Researcher: How does a small protein grip a mostly helical surface where greasy side chains lie among charged and polar ones? That is the problem at this site on a single-stranded DNA cytosine deaminase from jawed vertebrates.

The target sequence is: MINKFDSVLLAQKKFIYHYKNMRWAKGRHETYLCFVVKRRVGPNSLSFDFGHLRNRSGCHVELLFLRYLEAGALCPGLWGYGTPDSVGLCYSVTWFCSWSPCSDCSYRLAQFLSQTPNLRLRIYVSRLYFCDLEDSSAREGLRMLQRAGVQITVMNYEDYFYCWQTFVACRQRVFKAWDGLHQNSVQLARKLKDILQPGEAEDWRDAFELLGL

The starting 67-residue minibinder is: MKLIDLFSEAQQEAAISLKRYLEENEGKSLEEAQREFYKLLTDPEKREAARVVIRFLFGFDAEFLDQ

Predicted starting complex, target first:
Amino acid sequence: MINKFDSVLLAQKKFIYHYKNMRWAKGRHETYLCFVVKRRVGPNSLSFDFGHLRNRSGCHVELLFLRYLEAGALCPGLWGYGTPDSVGLCYSVTWFCSWSPCSDCSYRLAQFLSQTPNLRLRIYVSRLYFCDLEDSSAREGLRMLQRAGVQITVMNYEDYFYCWQTFVACRQRVFKAWDGLHQNSVQLARKLKDILQPGEAEDWRDAFELLGL
Amino acid sequence: MKLIDLFSEAQQEAAISLKRYLEENEGKSLEEAQREFYKLLTDPEKREAARVVIRFLFGFDAEFLDQ
């Protein structure tokens, strides 16, 4: 049973610890995923569901979200079932992740989205996971997501402030940004832009190689 | 476990067939070769599998392929 994510908001300290975009954030092994699901429920009416997830033993948070989605708990009616005159409902999902997806999660997300055209996914990230390694798999994963139609963005101050207001317990009334938030956000955004702009004419062979073909 | 194993049998066949078509038609742009490959498919199940695979690999949607 999905308890609508227990309506338990993130504690201020937990949000700050996991979402800081500082270099010393290395060693934070858990990924937090705050989400907003938006759907049309009437001609001039939208529904919003929100919550957060963290990875559990044996399951990355991105795949956990997909599991709940496939079970119908997050986006009921996505598949068109139960409505006599409809194609499946259109859903807009926004993620705010403390880490960008790993390569395996990126490919599984892209595969899922290629089979689910009525779901739009936007991903905001605090930090880029393993994108500085010589092994390019994480970077290629992000490129796969972009090709699948996913908008990927590094969180800026307004995004952190939105998350603070939406997902963090009200006990802490004012969001106090950490030193270097803006500067690090700009640096990470430039890095993401460079990753997503491949300069190779031979890209189609790389895509099949990643599949194992 | 290869990522291709996460796809259905029809989708795996579409990926393999598309790769071969691109290899045999290297003088054409990726966009042109994919449209031609897609036009050659008549079976609705194969066409659907190809649409899924092409969107996954390269991001081109059904509107593009029907041009």

Modeller: All structures and binding effects here are model predictions, so experiments might disagree. Every residue we discuss numbered above 100 is the target's, and the rest are the binder's.

Researcher: Does Leu18Pro give stronger binding than the starting design?

Modeller: No, predicted binding weakens. Leu18, in the first helix, rests against the target's Phe208, and the variant has no reliable pose. Proline probably disturbs the helix as well as shortening that greasy contact.

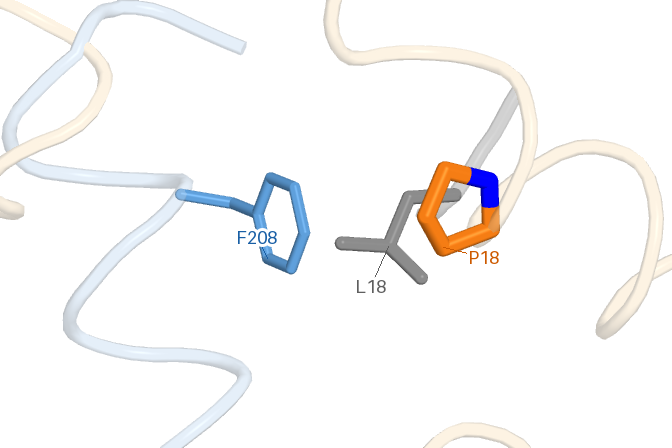
Leu18Pro near Phe208, laid onto the earlier pose, with the old side chain gray, the new one orange and target residues blue. The close-ups each come from a single predicted structure, whose polar contacts are dashed; the description keeps to bonds found in a majority of the models.

Researcher: Would you expect Arg55Phe to help the binder engage the target?

Modeller: No, predicted engagement seems unaffected. Arg55, in the third helix, only grazes the target's Ser114, Arg147 and Ala148. Phenylalanine lies against Arg147, and the binder's Phe7 reaches Leu211, without a clear benefit. The starting design stays.

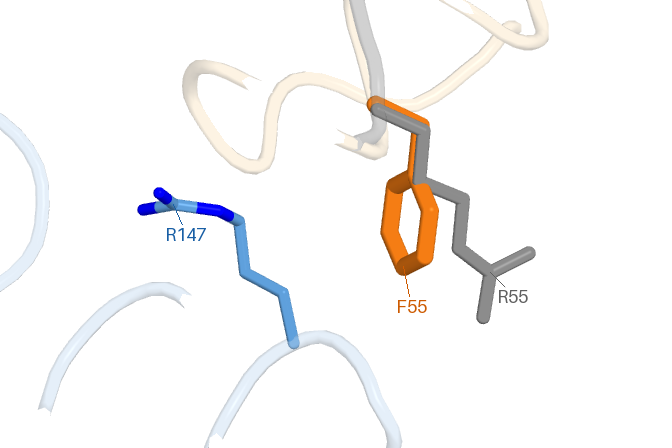
Arg55Phe beside target Arg147, with the old binder laid onto the new pose.

Researcher: How would you classify the effect of Lys2Ala/Gln11Phe on binding?

Modeller: Essentially unchanged in the prediction, so neither is kept. Position 2, in the opening loop, loosens its contact with the target's Gly212. Position 11, in the first helix, trades a hydrogen bond to Gln115 for a glancing touch on Leu211, which Phe56 leaves. That hydrogen bond appears dispensable here.

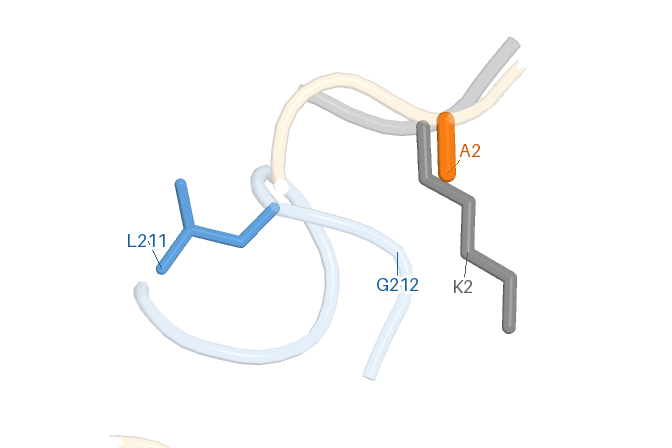
Lys2Ala near target Leu211 and Gly212.

Researcher: Does Glu9Pro strengthen binding?

Modeller: Yes, predicted binding is much stronger, making this the current lead. Neither residue touches the target steadily, and Lys2 loses its packing on Gly212, so contacts don't explain the gain. Proline often suits the start of a helix, and here it may preorganize the first one.

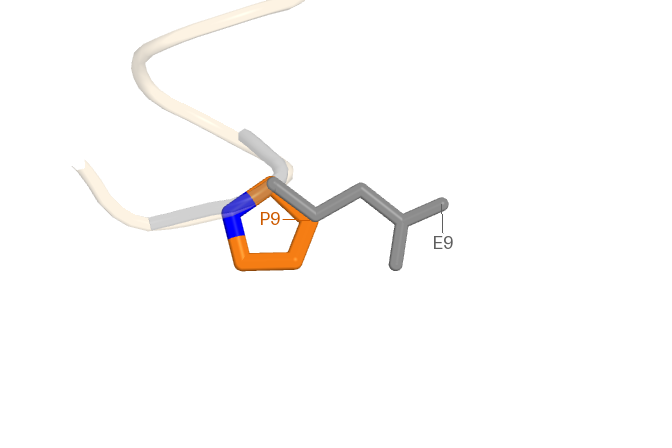
Glu9Pro, with no target residue close enough to be drawn.

Researcher: Should Arg55Asn help the current lead engage?

Modeller: No, it is expected to hinder engagement. Arg55 now rests on the target's Ser114, whereas the shorter asparagine just brushes Arg147. Lys2 regains Gly212, but Val52 leaves Ser114 and Gln115, and Phe56 leaves Leu211. The third helix seems less well seated.

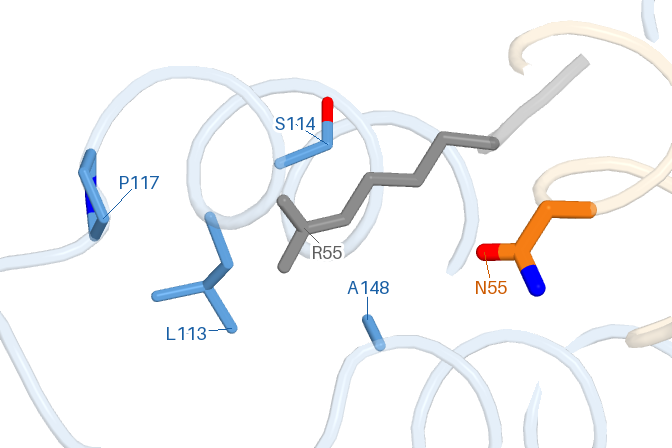
Arg55Asn with target Leu113, Ser114, Pro117 and Ala148.

Researcher: Is binding increased, decreased or unchanged with Arg55Phe/Phe56Val?

Modeller: About unchanged in the model, so the current lead stays. Phe55 spreads across the target's Leu113, Ser114 and Ala148. Val56 keeps Ala110, Gln111 and Met144 but loses Leu211. Val52 also loses its contacts, while Arg51 hydrogen-bonds to the Ser114 backbone. Gains and losses may cancel.

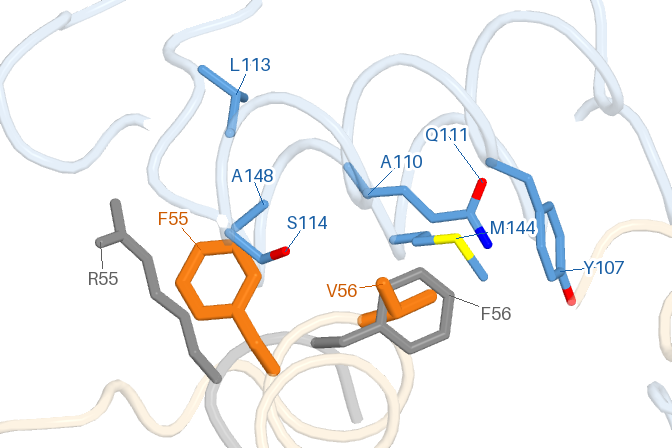
Arg55Phe/Phe56Val with target Tyr107, Ala110, Gln111, Leu113, Ser114, Met144 and Ala148.

Researcher: Does Leu22Asn/Arg55Leu bind more strongly than the current lead?

Modeller: No, predicted binding weakens sharply, with no dependable pose. Leu22, in the first helix, covers the target's Trp204 and Phe208, and polar asparagine is a poor match for those rings. Arg55's contact with Ser114 is also at stake, so either replacement could be responsible.

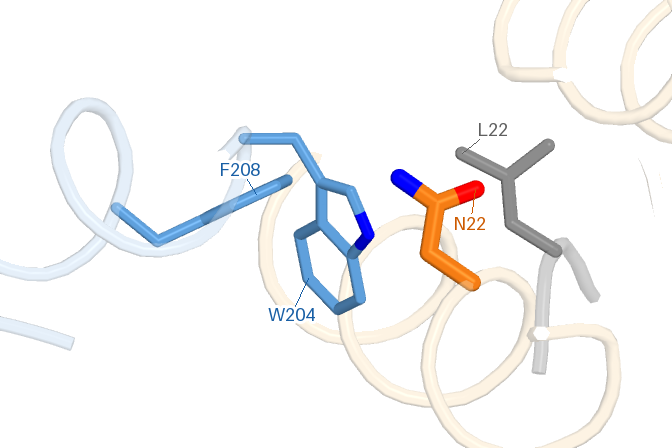
Leu22Asn beside target Trp204 and Phe208.

Researcher: Would you expect Phe56Val alone to help?

Modeller: No, it should hinder engagement severely, and the model finds no convincing pose. Phe56 fills the space among the target's Ala110, Gln111, Met144 and Leu211, and valine is much smaller. Since it is tolerated alongside Phe55, that neighboring ring apparently compensates for the lost packing.

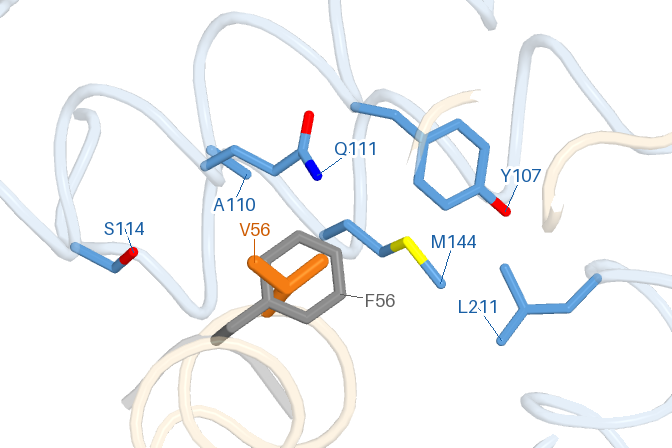
Phe56Val with target Tyr107, Ala110, Gln111, Ser114, Met144 and Leu211.

Researcher: How do you classify Lys2Asn/Leu3Ile?

Modeller: Predicted binding is increased, and both join the current lead. Asn2 only skims the target, much like lysine, and Ile3 keeps leucine's contacts with Tyr107, Leu210 and Leu211. Met1 gains Asp104, while Ile4 loses Leu213 and its backbone hydrogen bond to Leu211. The loop may sit better overall, but neither replacement can take sole credit.

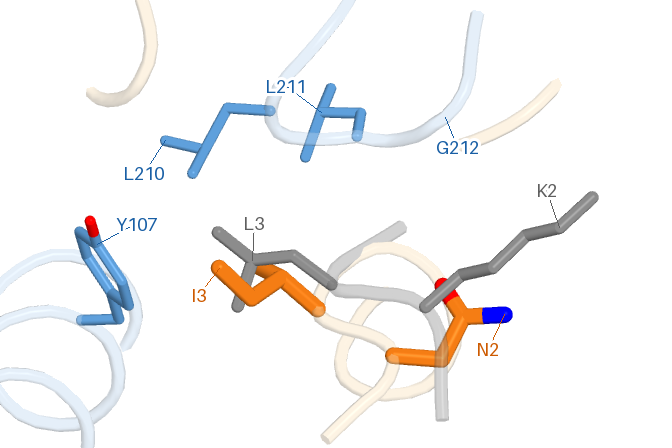
Lys2Asn/Leu3Ile with target Tyr107, Leu210, Leu211 and Gly212.

Researcher: Does Ile4Glu/Lys19Arg bring stronger binding?

Modeller: No, computed binding falls steeply, and the pose becomes uncertain. Ile4 lies on the target's Leu211, and Lys19, in the first helix, lies along Phe208 and Leu213. Putting a charge against leucine looks costlier than exchanging two basic residues, though the effects aren't separated.

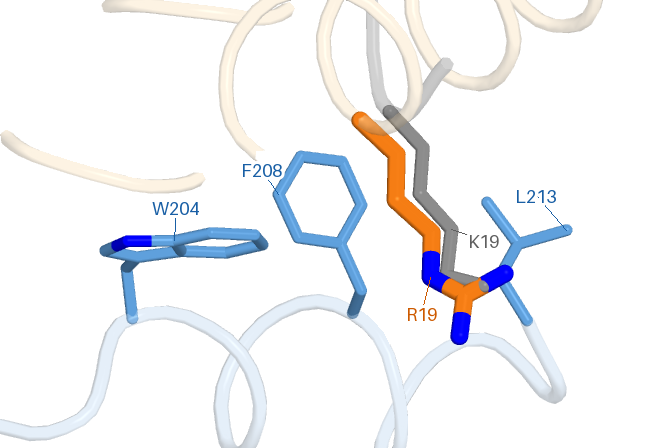
Lys19Arg with target Trp204, Phe208 and Leu213.

Researcher: Should Glu48Met/Phe56Tyr help engagement?

Modeller: No, the prediction is much worse, without a trustworthy pose. Glu48, in the third helix, has no steady target contact, while Phe56 sits against Ala110, Gln111 and Met144. Tyrosine's hydroxyl may lack room or a partner there, but Met48 could also contribute.

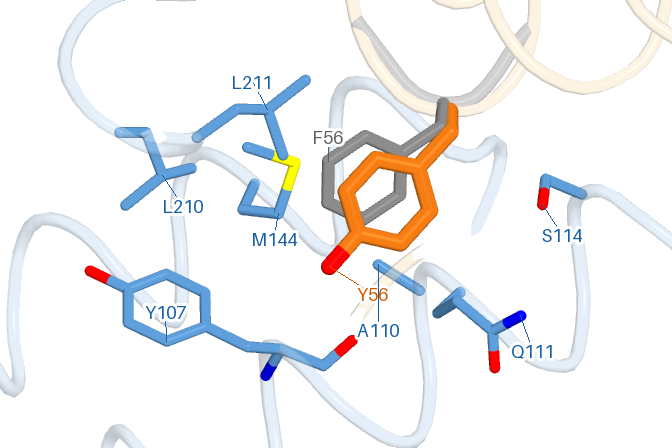
Phe56Tyr laid onto the earlier pose, near target Tyr107, Ala110, Gln111, Met144 and Leu211.

Researcher: Which way does Leu22Phe/Asp61Lys move binding?

Modeller: It is predicted to increase, and both enter the current lead. Phe22 keeps the target's Trp204 and Phe208, perhaps covering their rings more fully than leucine. Loop position 61 has no steady contact before or after, but neighboring Phe60 gains Leu113 and Ala148, and Arg55 hydrogen-bonds to the Ser114 backbone. Either replacement may matter.

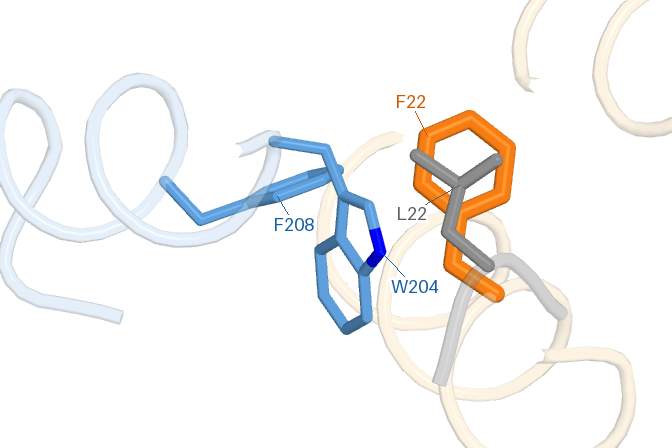
Leu22Phe beside target Trp204 and Phe208.

Researcher: Does Gln11Met/Val52Asn improve on the current lead?

Modeller: No, modelled binding is far weaker, with no settled pose. Methionine cannot reproduce Gln11's hydrogen bond to the target's Gln115, and asparagine makes Val52's third-helix contact with Ser114 and Gln115 polar. Phe11 was tolerated earlier, so the lost bond may not be the whole explanation.

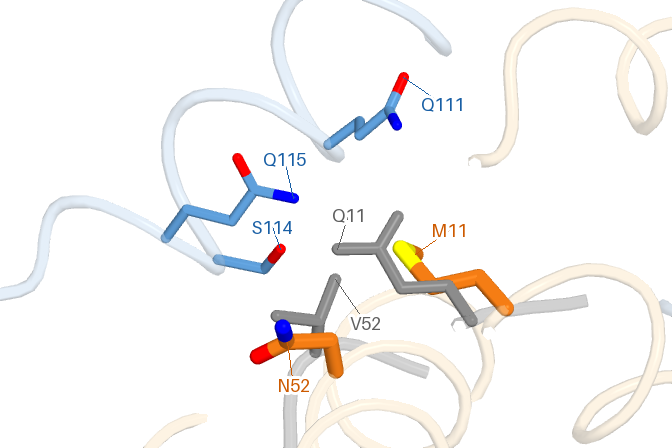
Gln11Met/Val52Asn with target Gln111, Ser114 and Gln115.

Researcher: Would you expect Glu48Ser to help?

Modeller: No, the model expects it to hinder engagement. Neither residue contacts the target steadily, though Phe58 loses the target's Phe208. The cause is unclear, but serine's lower helix preference might loosen the third helix.

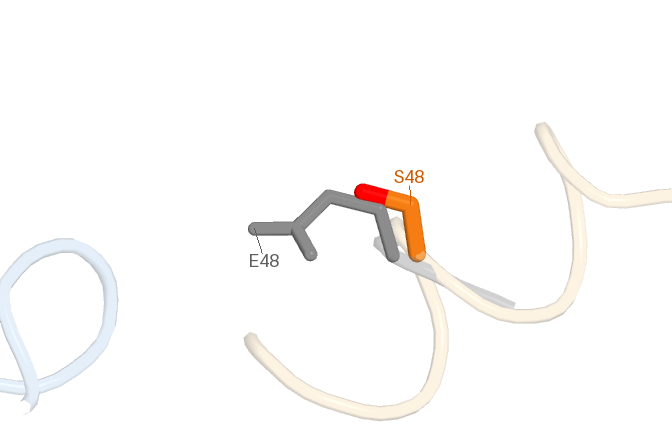
Glu48Ser, with no target residue close enough to be drawn.

Researcher: How would you classify Phe7Tyr/Gln11Leu?

Modeller: Predicted binding is greatly decreased, and no pose is credible. Phe7, in the opening loop, rests on the target's Gln111, and Gln11 bonds to Gln115. Adding a hydroxyl to one and stripping the amide from the other may mismatch this polar stretch, with their shares unknown.

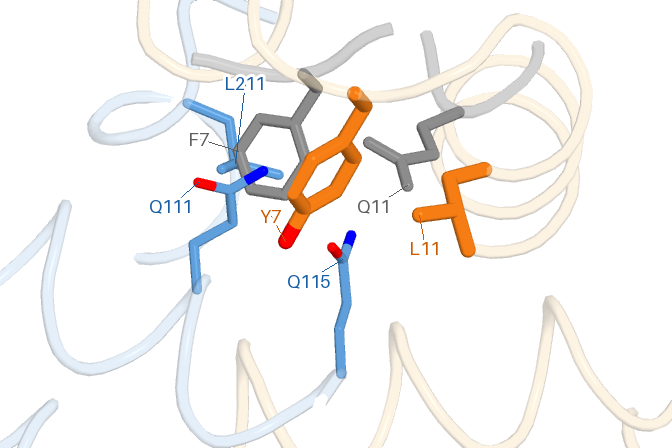
Phe7Tyr/Gln11Leu with target Gln111, Gln115 and Leu211.

Researcher: Does Met1Arg/Glu23Trp strengthen binding?

Modeller: No, predicted binding drops heavily, leaving the pose unresolved. Met1 lies against the target's Asp104, Tyr107 and Arg108, and Glu23, in the first helix, against Trp204. Arginine could be repelled by Arg108 despite the nearby aspartate, or tryptophan could crowd Trp204.

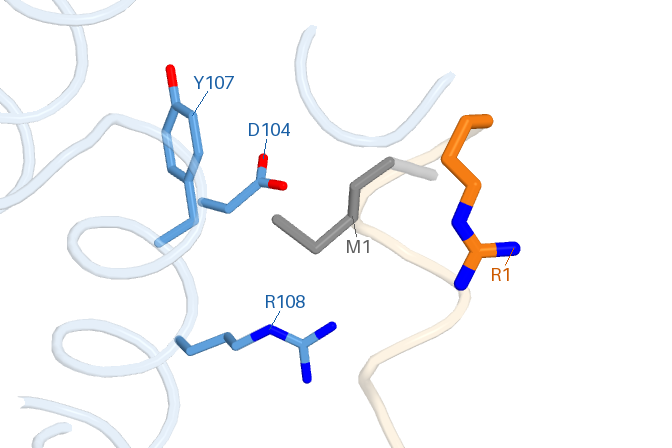
Met1Arg laid onto the earlier pose, near target Asp104, Tyr107 and Arg108.

Researcher: Which design comes out best overall?

Modeller: The candidate carrying Lys2Asn/Leu3Ile/Glu9Pro/Leu22Phe/Asp61Lys, predicted to bind far better than the start, with a confidently modelled interface.

Its sequence is: MNIIDLFSPAQQEAAISLKRYFEENEGKSLEEAQREFYKLLTDPEKREAARVVIRFLFGFKAEFLDQ

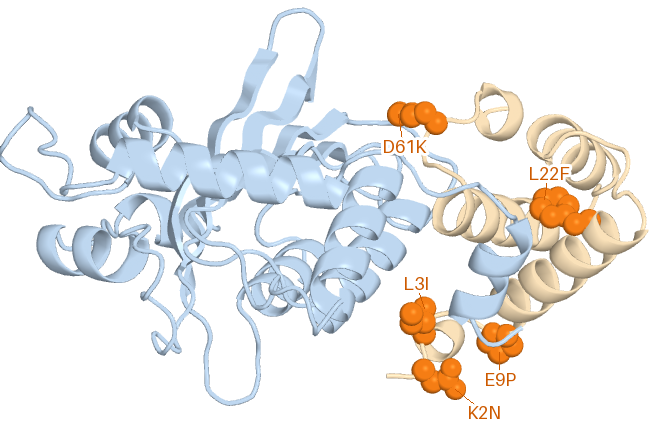
The final complex, with the target pale blue, the binder pale orange and side chains that differ from the start as orange spheres.

Researcher: So what does this target want from a binder?

Modeller: The predictions favor nonpolar cover for the target's Trp204, Phe208 and Leu211, supplied by the binder's Ile3, Ile4, Leu18, Phe22, Leu57 and Phe58. They favor phenylalanine at 56 against Ala110, Gln111 and Met144, and a large side chain at 55 near Ser114, flanked by Val52 and Phe60. Around the edges, the best design keeps hydrogen bonds from Gln11 to Gln115, Arg55 to Ser114 and Leu57 to Arg147, plus a salt bridge from Glu26 to Arg205.

Positions without steady contacts matter too: the predictions favor proline at 9 and glutamate over serine at 48. They disfavor proline at 18, asparagine at 55, and shrinking 56 without compensation. More tentatively, since these replacements come only in pairs, they argue against polar or charged residues at 1, 4, 22 and 52, and against tyrosine at 7 or 56.